# Nanobody mutations against a Bacteroidota cytidine deaminase

This site on a Bacteroidota cytidine deaminase poses a problem of mixed chemistry. It consists largely of loops, where exposed backbone and charged side chains lie among prolines, leucines and other nonpolar residues. A binder has to cover the greasy patches without burying polar groups unpaired.

Target sequence: MKCIDFGCKNIHFAFYSLFSKPQALRLKEKTLQYQYTLISDPDELSREERDLLGQAWKATETSYSPYSHFAVGAAVLLKNGEVISGSNQENASFPVGSCAERVAVHFAKARYPHESIELIAIRAKKADHPILQPVTPCGACRQLLIEVEHQQKKTIKLLLQGEAGPVMRIESVQILLPFYFSGDVLLS

Starting nanobody: QVQLVESGGGLVQPGGSLRLSCAASGFTKKIYVMGWYRQAPGKQRELVARFSSWGDPNYADSVKGRFTISGDNAKNTVYLQMNSLKPEDTAVYYCNAIESDEDVLGDYYAYWGQGTQVTVSS

In silico complex, binder last:
Amino acid sequence: MKCIDFGCKNIHFAFYSLFSKPQALRLKEKTLQYQYTLISDPDELSREERDLLGQAWKATETSYSPYSHFAVGAAVLLKNGEVISGSNQENASFPVGSCAERVAVHFAKARYPHESIELIAIRAKKADHPILQPVTPCGACRQLLIEVEHQQKKTIKLLLQGEAGPVMRIESVQILLPFYFSGDVLLS
Amino acid sequence: QVQLVESGGGLVQPGGSLRLSCAASGFTKKIYVMGWYRQAPGKQRELVARFSSWGDPNYADSVKGRFTISGDNAKNTVYLQMNSLKPEDTAVYYCNAIESDEDVLGDYYAYWGQGTQVTVSS
């Protein structure tokens, strides 16, 4: 098996380190702690936050979700004040589909490539019963948002809600994906 | 002792209008959602319109532009203004309310009215 890029040159160091010292005496547990805000009263949100949640709700109307019946809307607020919306677009071949936040983020980056994304609202609905708990991005979309956060060097706040119920406010996408895969590793 | 009382149903000609009301009483927690569902003979109950405490209405595609849901928080009442009525709107209309504790993991409790008949025929 040929070594093409990396790993082969670094295996010697990793193997050497494993044999030099006892592993049990070098364990050090570390803790990561994150905070989030749960908001049950609309008056505790700014007008900007409330308006963005309203835009995310409107975006659910253009969902194409014949397979899940789970309509998702996202609204992206840029630093220049522009709001870009997106909705989930399903496909019979499920991996071809796109989540609402991906649709919105990719359009925002294409349309305004030099503007930072500051705030994203995500909401969802179903016909048969209301979604009353915050809806979070899927793992693929968490990685998408992490890439944007890293590239722009500014955190992205999230407002997460279903049809009703409390809003979860998260100050950075990193809270949803600790130890994320960073492009820095690829570029070094 | 949660109660939902519907009113305003009846017989109307195609193109006509009706206004449904649903008054809620006996709730001890926050009402998150109130709304209307309908069931035609031989069909499953379907959403017509829901109105949340956040003010974001959810309409079925078949009624958008014709029906308007609204609320009166002082009276714990939700209204359904039904315009441009069609024979396919004929159904029993049920009021629904959902109350909950204000917590991510809180329980939700759904309540239903007894229904009011809407008949659209010439």

All structures and binding effects here are computed, and none has been tested experimentally. Numbering is sequential along each chain, and residues belong to the binder unless assigned to the target. Each design is compared with the incumbent, the best so far, which is initially the starting nanobody.

## Design 1: R50W

Checked in silico, R50W looks like a large downgrade. In CDR2, R50 hydrogen-bonds to the backbone of target K126 and A127, lies against target H129 and P130, and forms a salt bridge with target E163. The tryptophan variant cannot be placed reliably, perhaps because a rigid, neutral ring cannot reproduce that polar network.

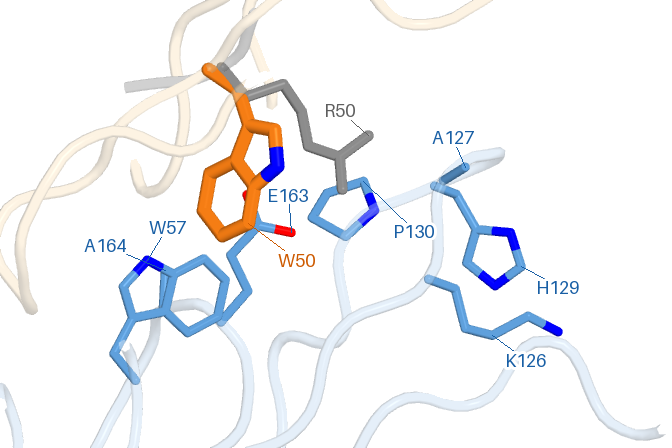
R50W overlaid on the earlier pose, with the old side chain gray, the new one orange, and target residues including K126, A127 and E163 blue. Dashes in these pictures mark polar contacts in a single prediction; the text follows the consensus of the predictions, so the two can differ.

## Design 2: R50H and S52R

There is reason to expect that R50H with S52R makes binding much weaker. S52, also in CDR2, only grazes target E163 and A164. No dependable pose emerges, so a nearby arginine apparently cannot stand in for R50, although the two effects are not separated here.

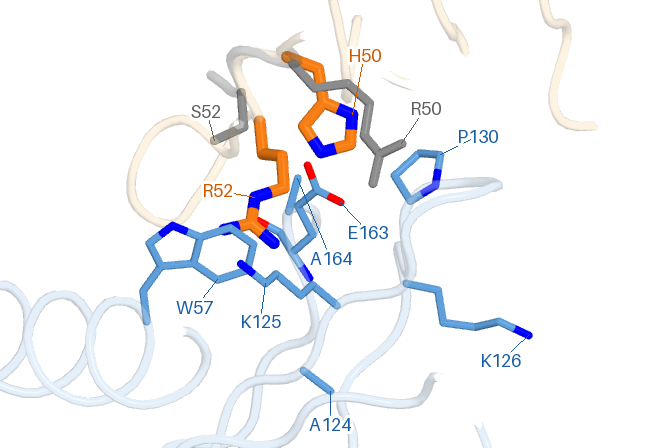
R50H and S52R overlaid on the earlier pose, near target K126, P130, E163 and A164.

## Design 3: D103T

If D103T is introduced, binding is predicted to stay about the same. Aspartate and threonine alike just brush target L38, suggesting that this CDR3 charge contributes little. The mutation is not kept.

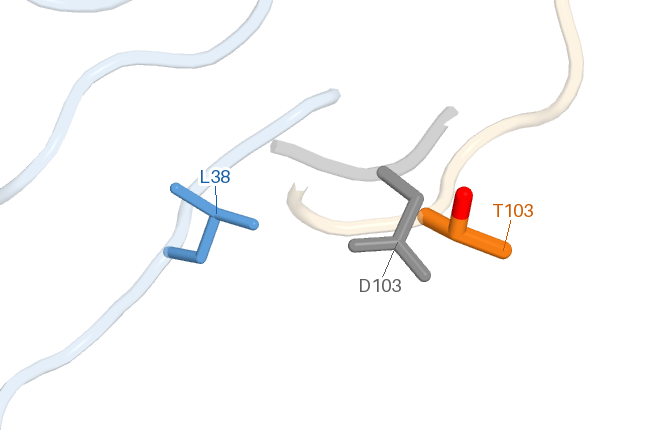
D103T beside target L38.

## Design 4: V104T

The modelled interface after V104T is plausibly as stable as before. In CDR3, valine rests on target L38, while the similarly shaped but more polar threonine holds no lasting contact. That contact seems dispensable, but without a gain valine stays.

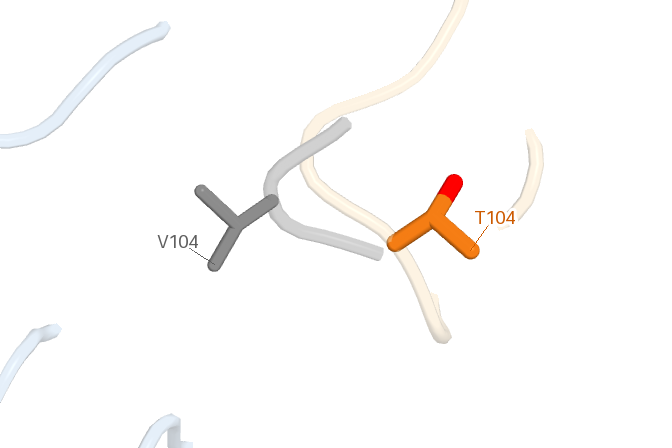
V104T with the old binder overlaid on the new pose and no target residue near enough to draw.

## Design 5: W54S

In silico, W54S looks like a downgrade. This CDR2 tryptophan covers target P42, L45, Q161, A164 and V167 and hydrogen-bonds to the backbone of target G165. Serine hardly reaches the surface. Lost nonpolar coverage probably outweighs a new contact between V104 and target M168.

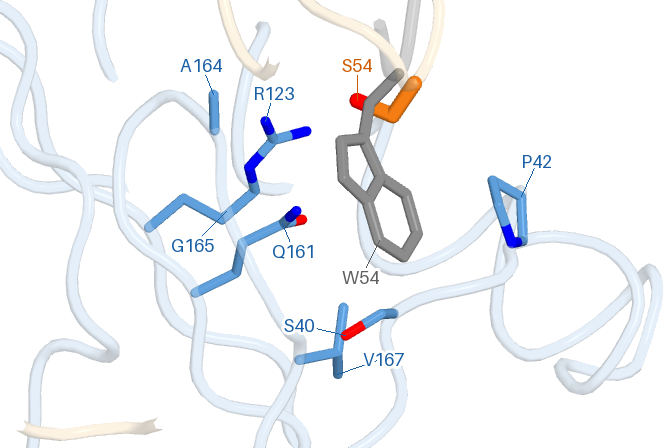
W54S among target P42, Q161, G165 and V167.

## Design 6: N58D

N58D can be expected to make binding much weaker. In CDR2, N58 sits against target W57 and E163, whereas the variant has no trustworthy pose. Aspartate preserves the shape but adds negative charge, making repulsion from target E163 a likely cause.

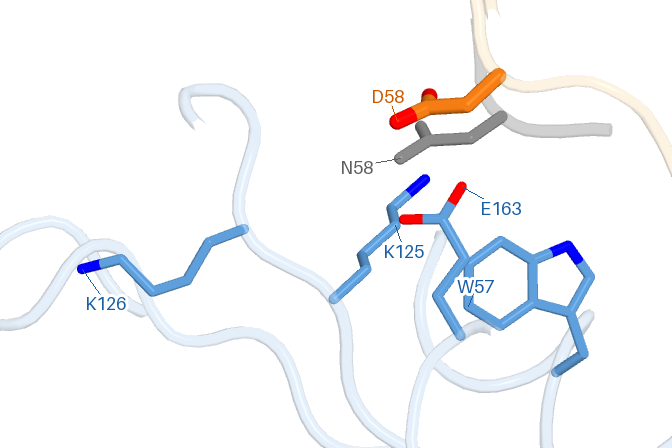
N58D near target W57, K125, K126 and E163.

## Design 7: Y108L

With Y108L, predicted binding stays about level. Leucine retains this CDR3 position's packing against target L132 but loses the hydrogen bond to its backbone. New contacts, W54 with target G165 and V104 with target P166, may compensate. The incumbent stands.

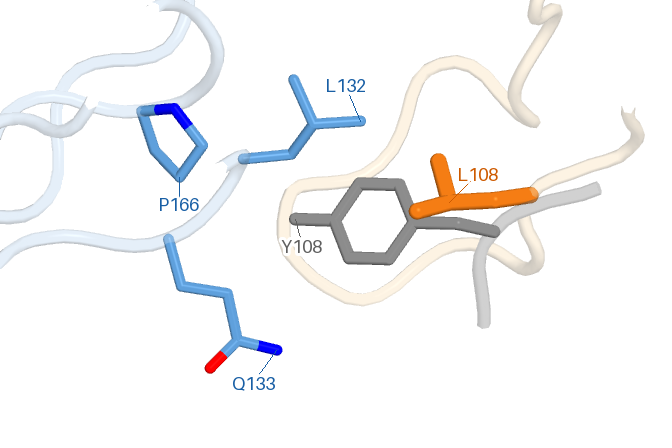
Y108L near target L132, Q133 and P166.

## Design 8: W54I and D56Y

The computed interface after W54I and D56Y is plausibly far less stable. The pair removes both the broad tryptophan ring and a CDR2 aspartate that touches target W57 and forms a salt bridge with target R123. Either loss could matter, and no reliable pose is available to distinguish them.

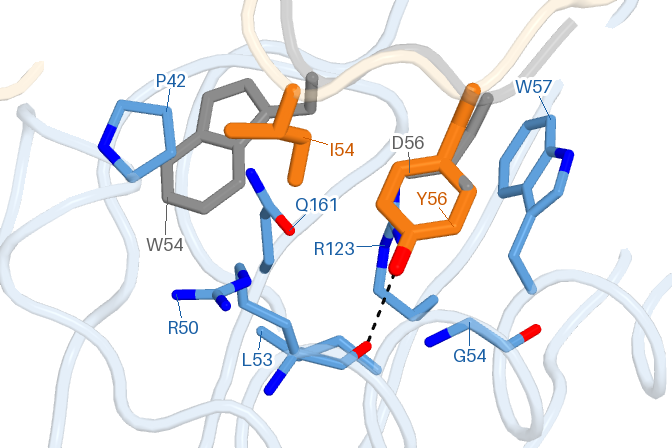
W54I and D56Y near target P42, W57, R123 and Q161.

## Design 9: N58G and Y108V

Checked computationally, N58G with Y108V looks like a downgrade. Glycine gives up the contacts with target W57 and E163, while valine still touches target L132 without the hydrogen bond. V104 gains target Y36, but framework L47 leaves target A127, D56 loses its salt bridge, and P57 loses its backbone hydrogen bond to target W57. This suggests a loosened CDR2, though neither mutation is isolated.

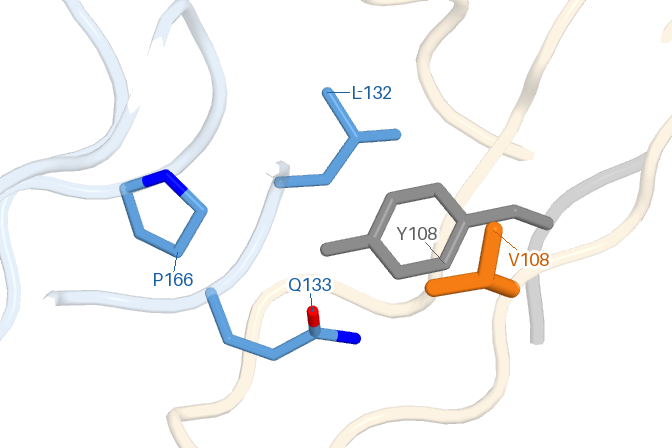
Y108V near target L132, Q133 and P166.

## Design 10: R50H

There is reason to expect that R50H alone weakens binding. Histidine touches target P130 and hydrogen-bonds to target E163, but the salt bridge and the bonds to the backbone of target K126 and A127 disappear. The L47 contact and P57 hydrogen bond also go. Histidine seems to lack the necessary reach and charge.

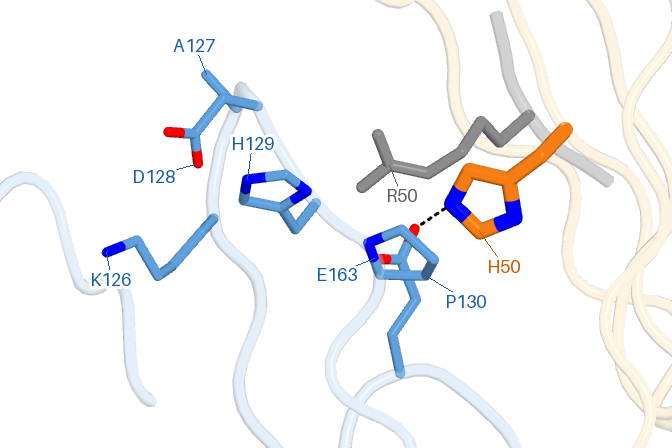
R50H among target K126, A127, P130 and E163.

## Design 11: R50Y and V104P

If R50Y and V104P are introduced, binding is predicted to weaken sharply. No convincing pose remains. Tyrosine removes the charge facing target E163, and proline may distort CDR3 where valine meets target L38. The other R50 variants make tyrosine a suspect without clearing proline.

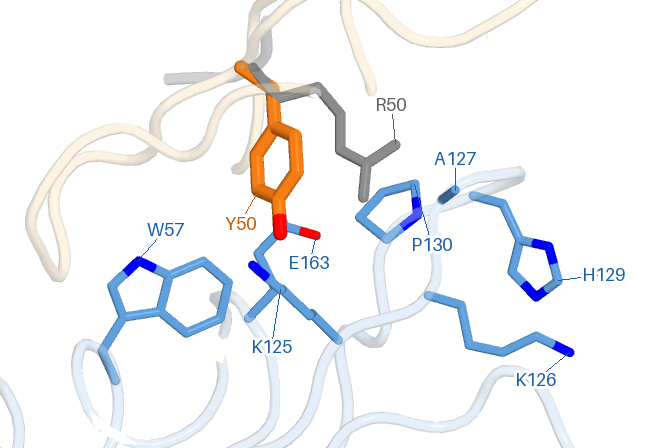
R50Y overlaid on the earlier pose, near target K126, A127, P130 and E163.

## Design 12: Y32F

After Y32F, the modelled interface is plausibly just as stable. Without its hydroxyl, this CDR1 ring keeps target G165 but loses target P166, and K30 no longer hydrogen-bonds to the backbone of target S40. These losses appear inexpensive. The starting nanobody remains the incumbent.

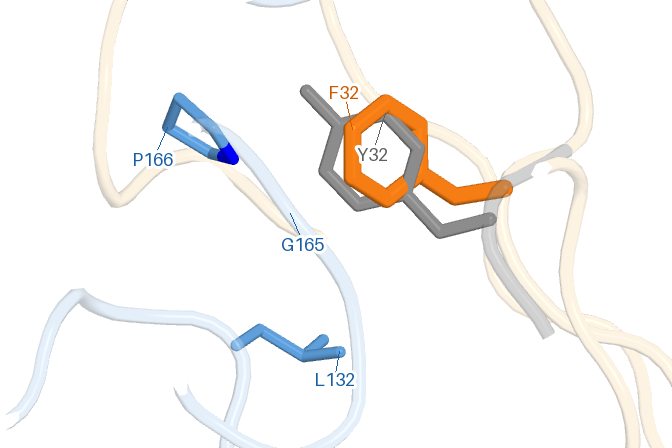
Y32F near target L132, G165 and P166.

## Design 13: I98F

Checked in silico, I98F looks like an upgrade. In CDR3, isoleucine touches target P130 and L132, whereas phenylalanine meets target H129 and P130, whose rings may suit a flat aromatic face. Y37 gains a hydrogen bond to the backbone of target D128, S100 reaches target L132, and W54 settles against target G165, although K30 loses its bond to target S40. This design becomes the incumbent.

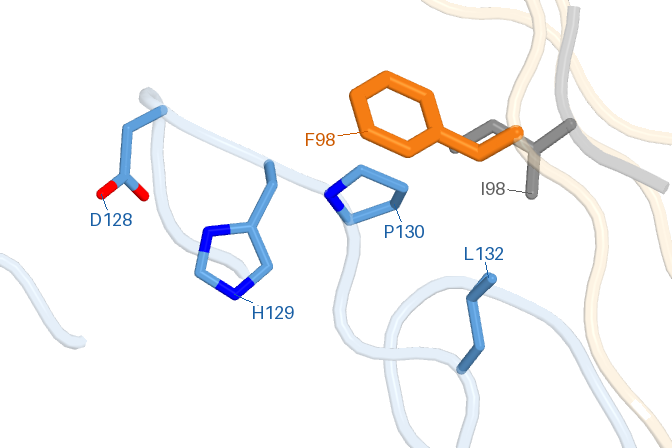
I98F beside target D128, H129, P130 and L132.

## Design 14: P57A

There is reason to expect that adding P57A makes binding stronger. Either residue hydrogen-bonds through its backbone to target W57, so the local contact does not explain the gain. Removing proline may let CDR2 resettle: W54 gains target S40 while losing target Q161, A164 and the bond to target G165. F98 also reaches target L132, and framework K64 forms a salt bridge with target E61. P57A is carried forward with I98F.

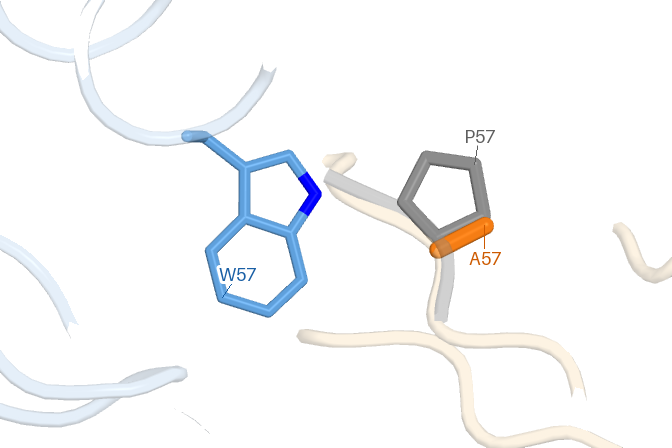
P57A beside target W57.

## Design 15: V33L and W54F

If V33L and W54F are added, binding is predicted to improve. In CDR1, the longer leucine keeps target P130 and extends to target L132, E163 and A164. F54 preserves the contacts with target S40, P42, L45 and V167 and adds target D41.

K30 and Y32 now meet target S40, the tyrosine with a hydrogen bond, while Y37 loses its bond and V104 leaves target L38 and P134. Better nonpolar fit is a reasonable explanation, but neither mutation can be credited alone. Both join the incumbent.

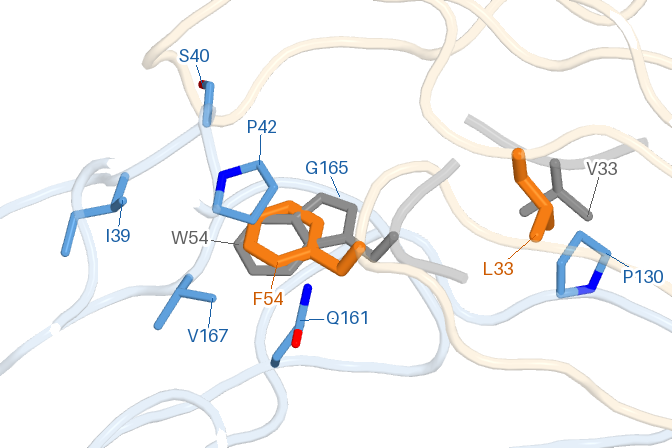
W54F and V33L near target S40, P42, P130 and V167.

## Design 16: R50F

The predicted interface after R50F is plausibly far less stable. Phenylalanine still rests on target P130 but can form neither arginine's hydrogen bonds nor its salt bridge. K30 also loses target S40, and L33 loses target E163. Packing alone appears insufficient here, and arginine stays.

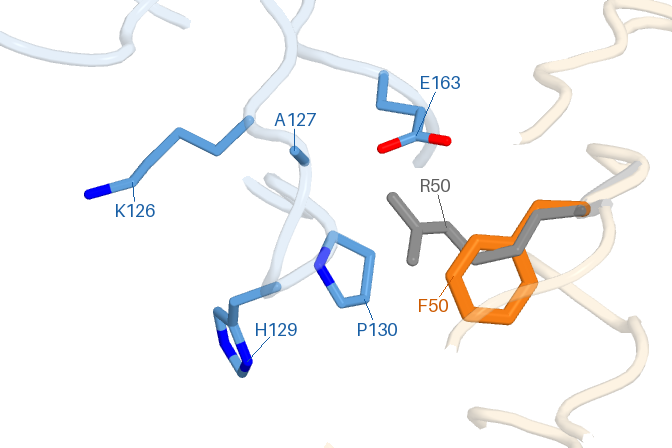
R50F among target K126, A127, H129, P130 and E163.

## The resulting nanobody

Design 15 is the best overall. It carries V33L, W54F, P57A and I98F, has a confidently modelled interface, and is predicted to be a far better binder than the starting nanobody.

Final sequence: QVQLVESGGGLVQPGGSLRLSCAASGFTKKIYLMGWYRQAPGKQRELVARFSSFGDANYADSVKGRFTISGDNAKNTVYLQMNSLKPEDTAVYYCNAFESDEDVLGDYYAYWGQGTQVTVSS

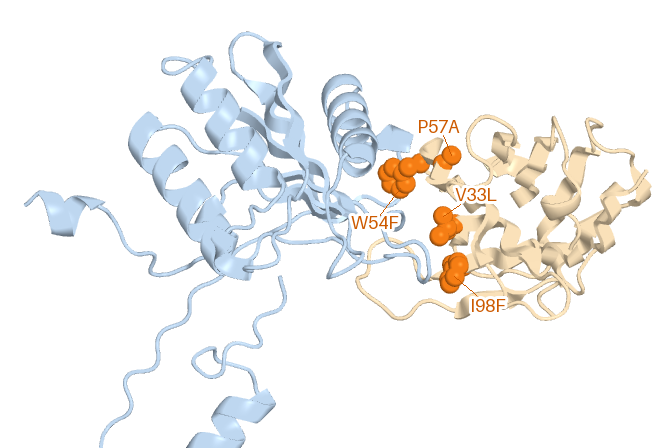
The final complex, with the target pale blue, the binder pale orange and the mutated side chains as orange spheres.

## What this target wants

The predictions favor a polar anchor in CDR2. Arginine at 50 links the backbone of target K126 and A127 with target E163, and every design replacing it fares worse. They also favor neutral asparagine at 58. D56, paired with target R123, seems worth keeping, though it is never changed alone.

Around that anchor, they favor nonpolar coverage: an aromatic ring at 54 over target P42, L45 and V167, phenylalanine at 98 against target P130, and leucine at 33, tested only alongside F54. Alanine is preferred to proline at 57. Positions 32, 103, 104 and 108 tolerate the single mutations tried without benefiting. The changes to avoid, on these predictions, are a ring at 50, a negative charge at 58 and a small polar side chain at 54.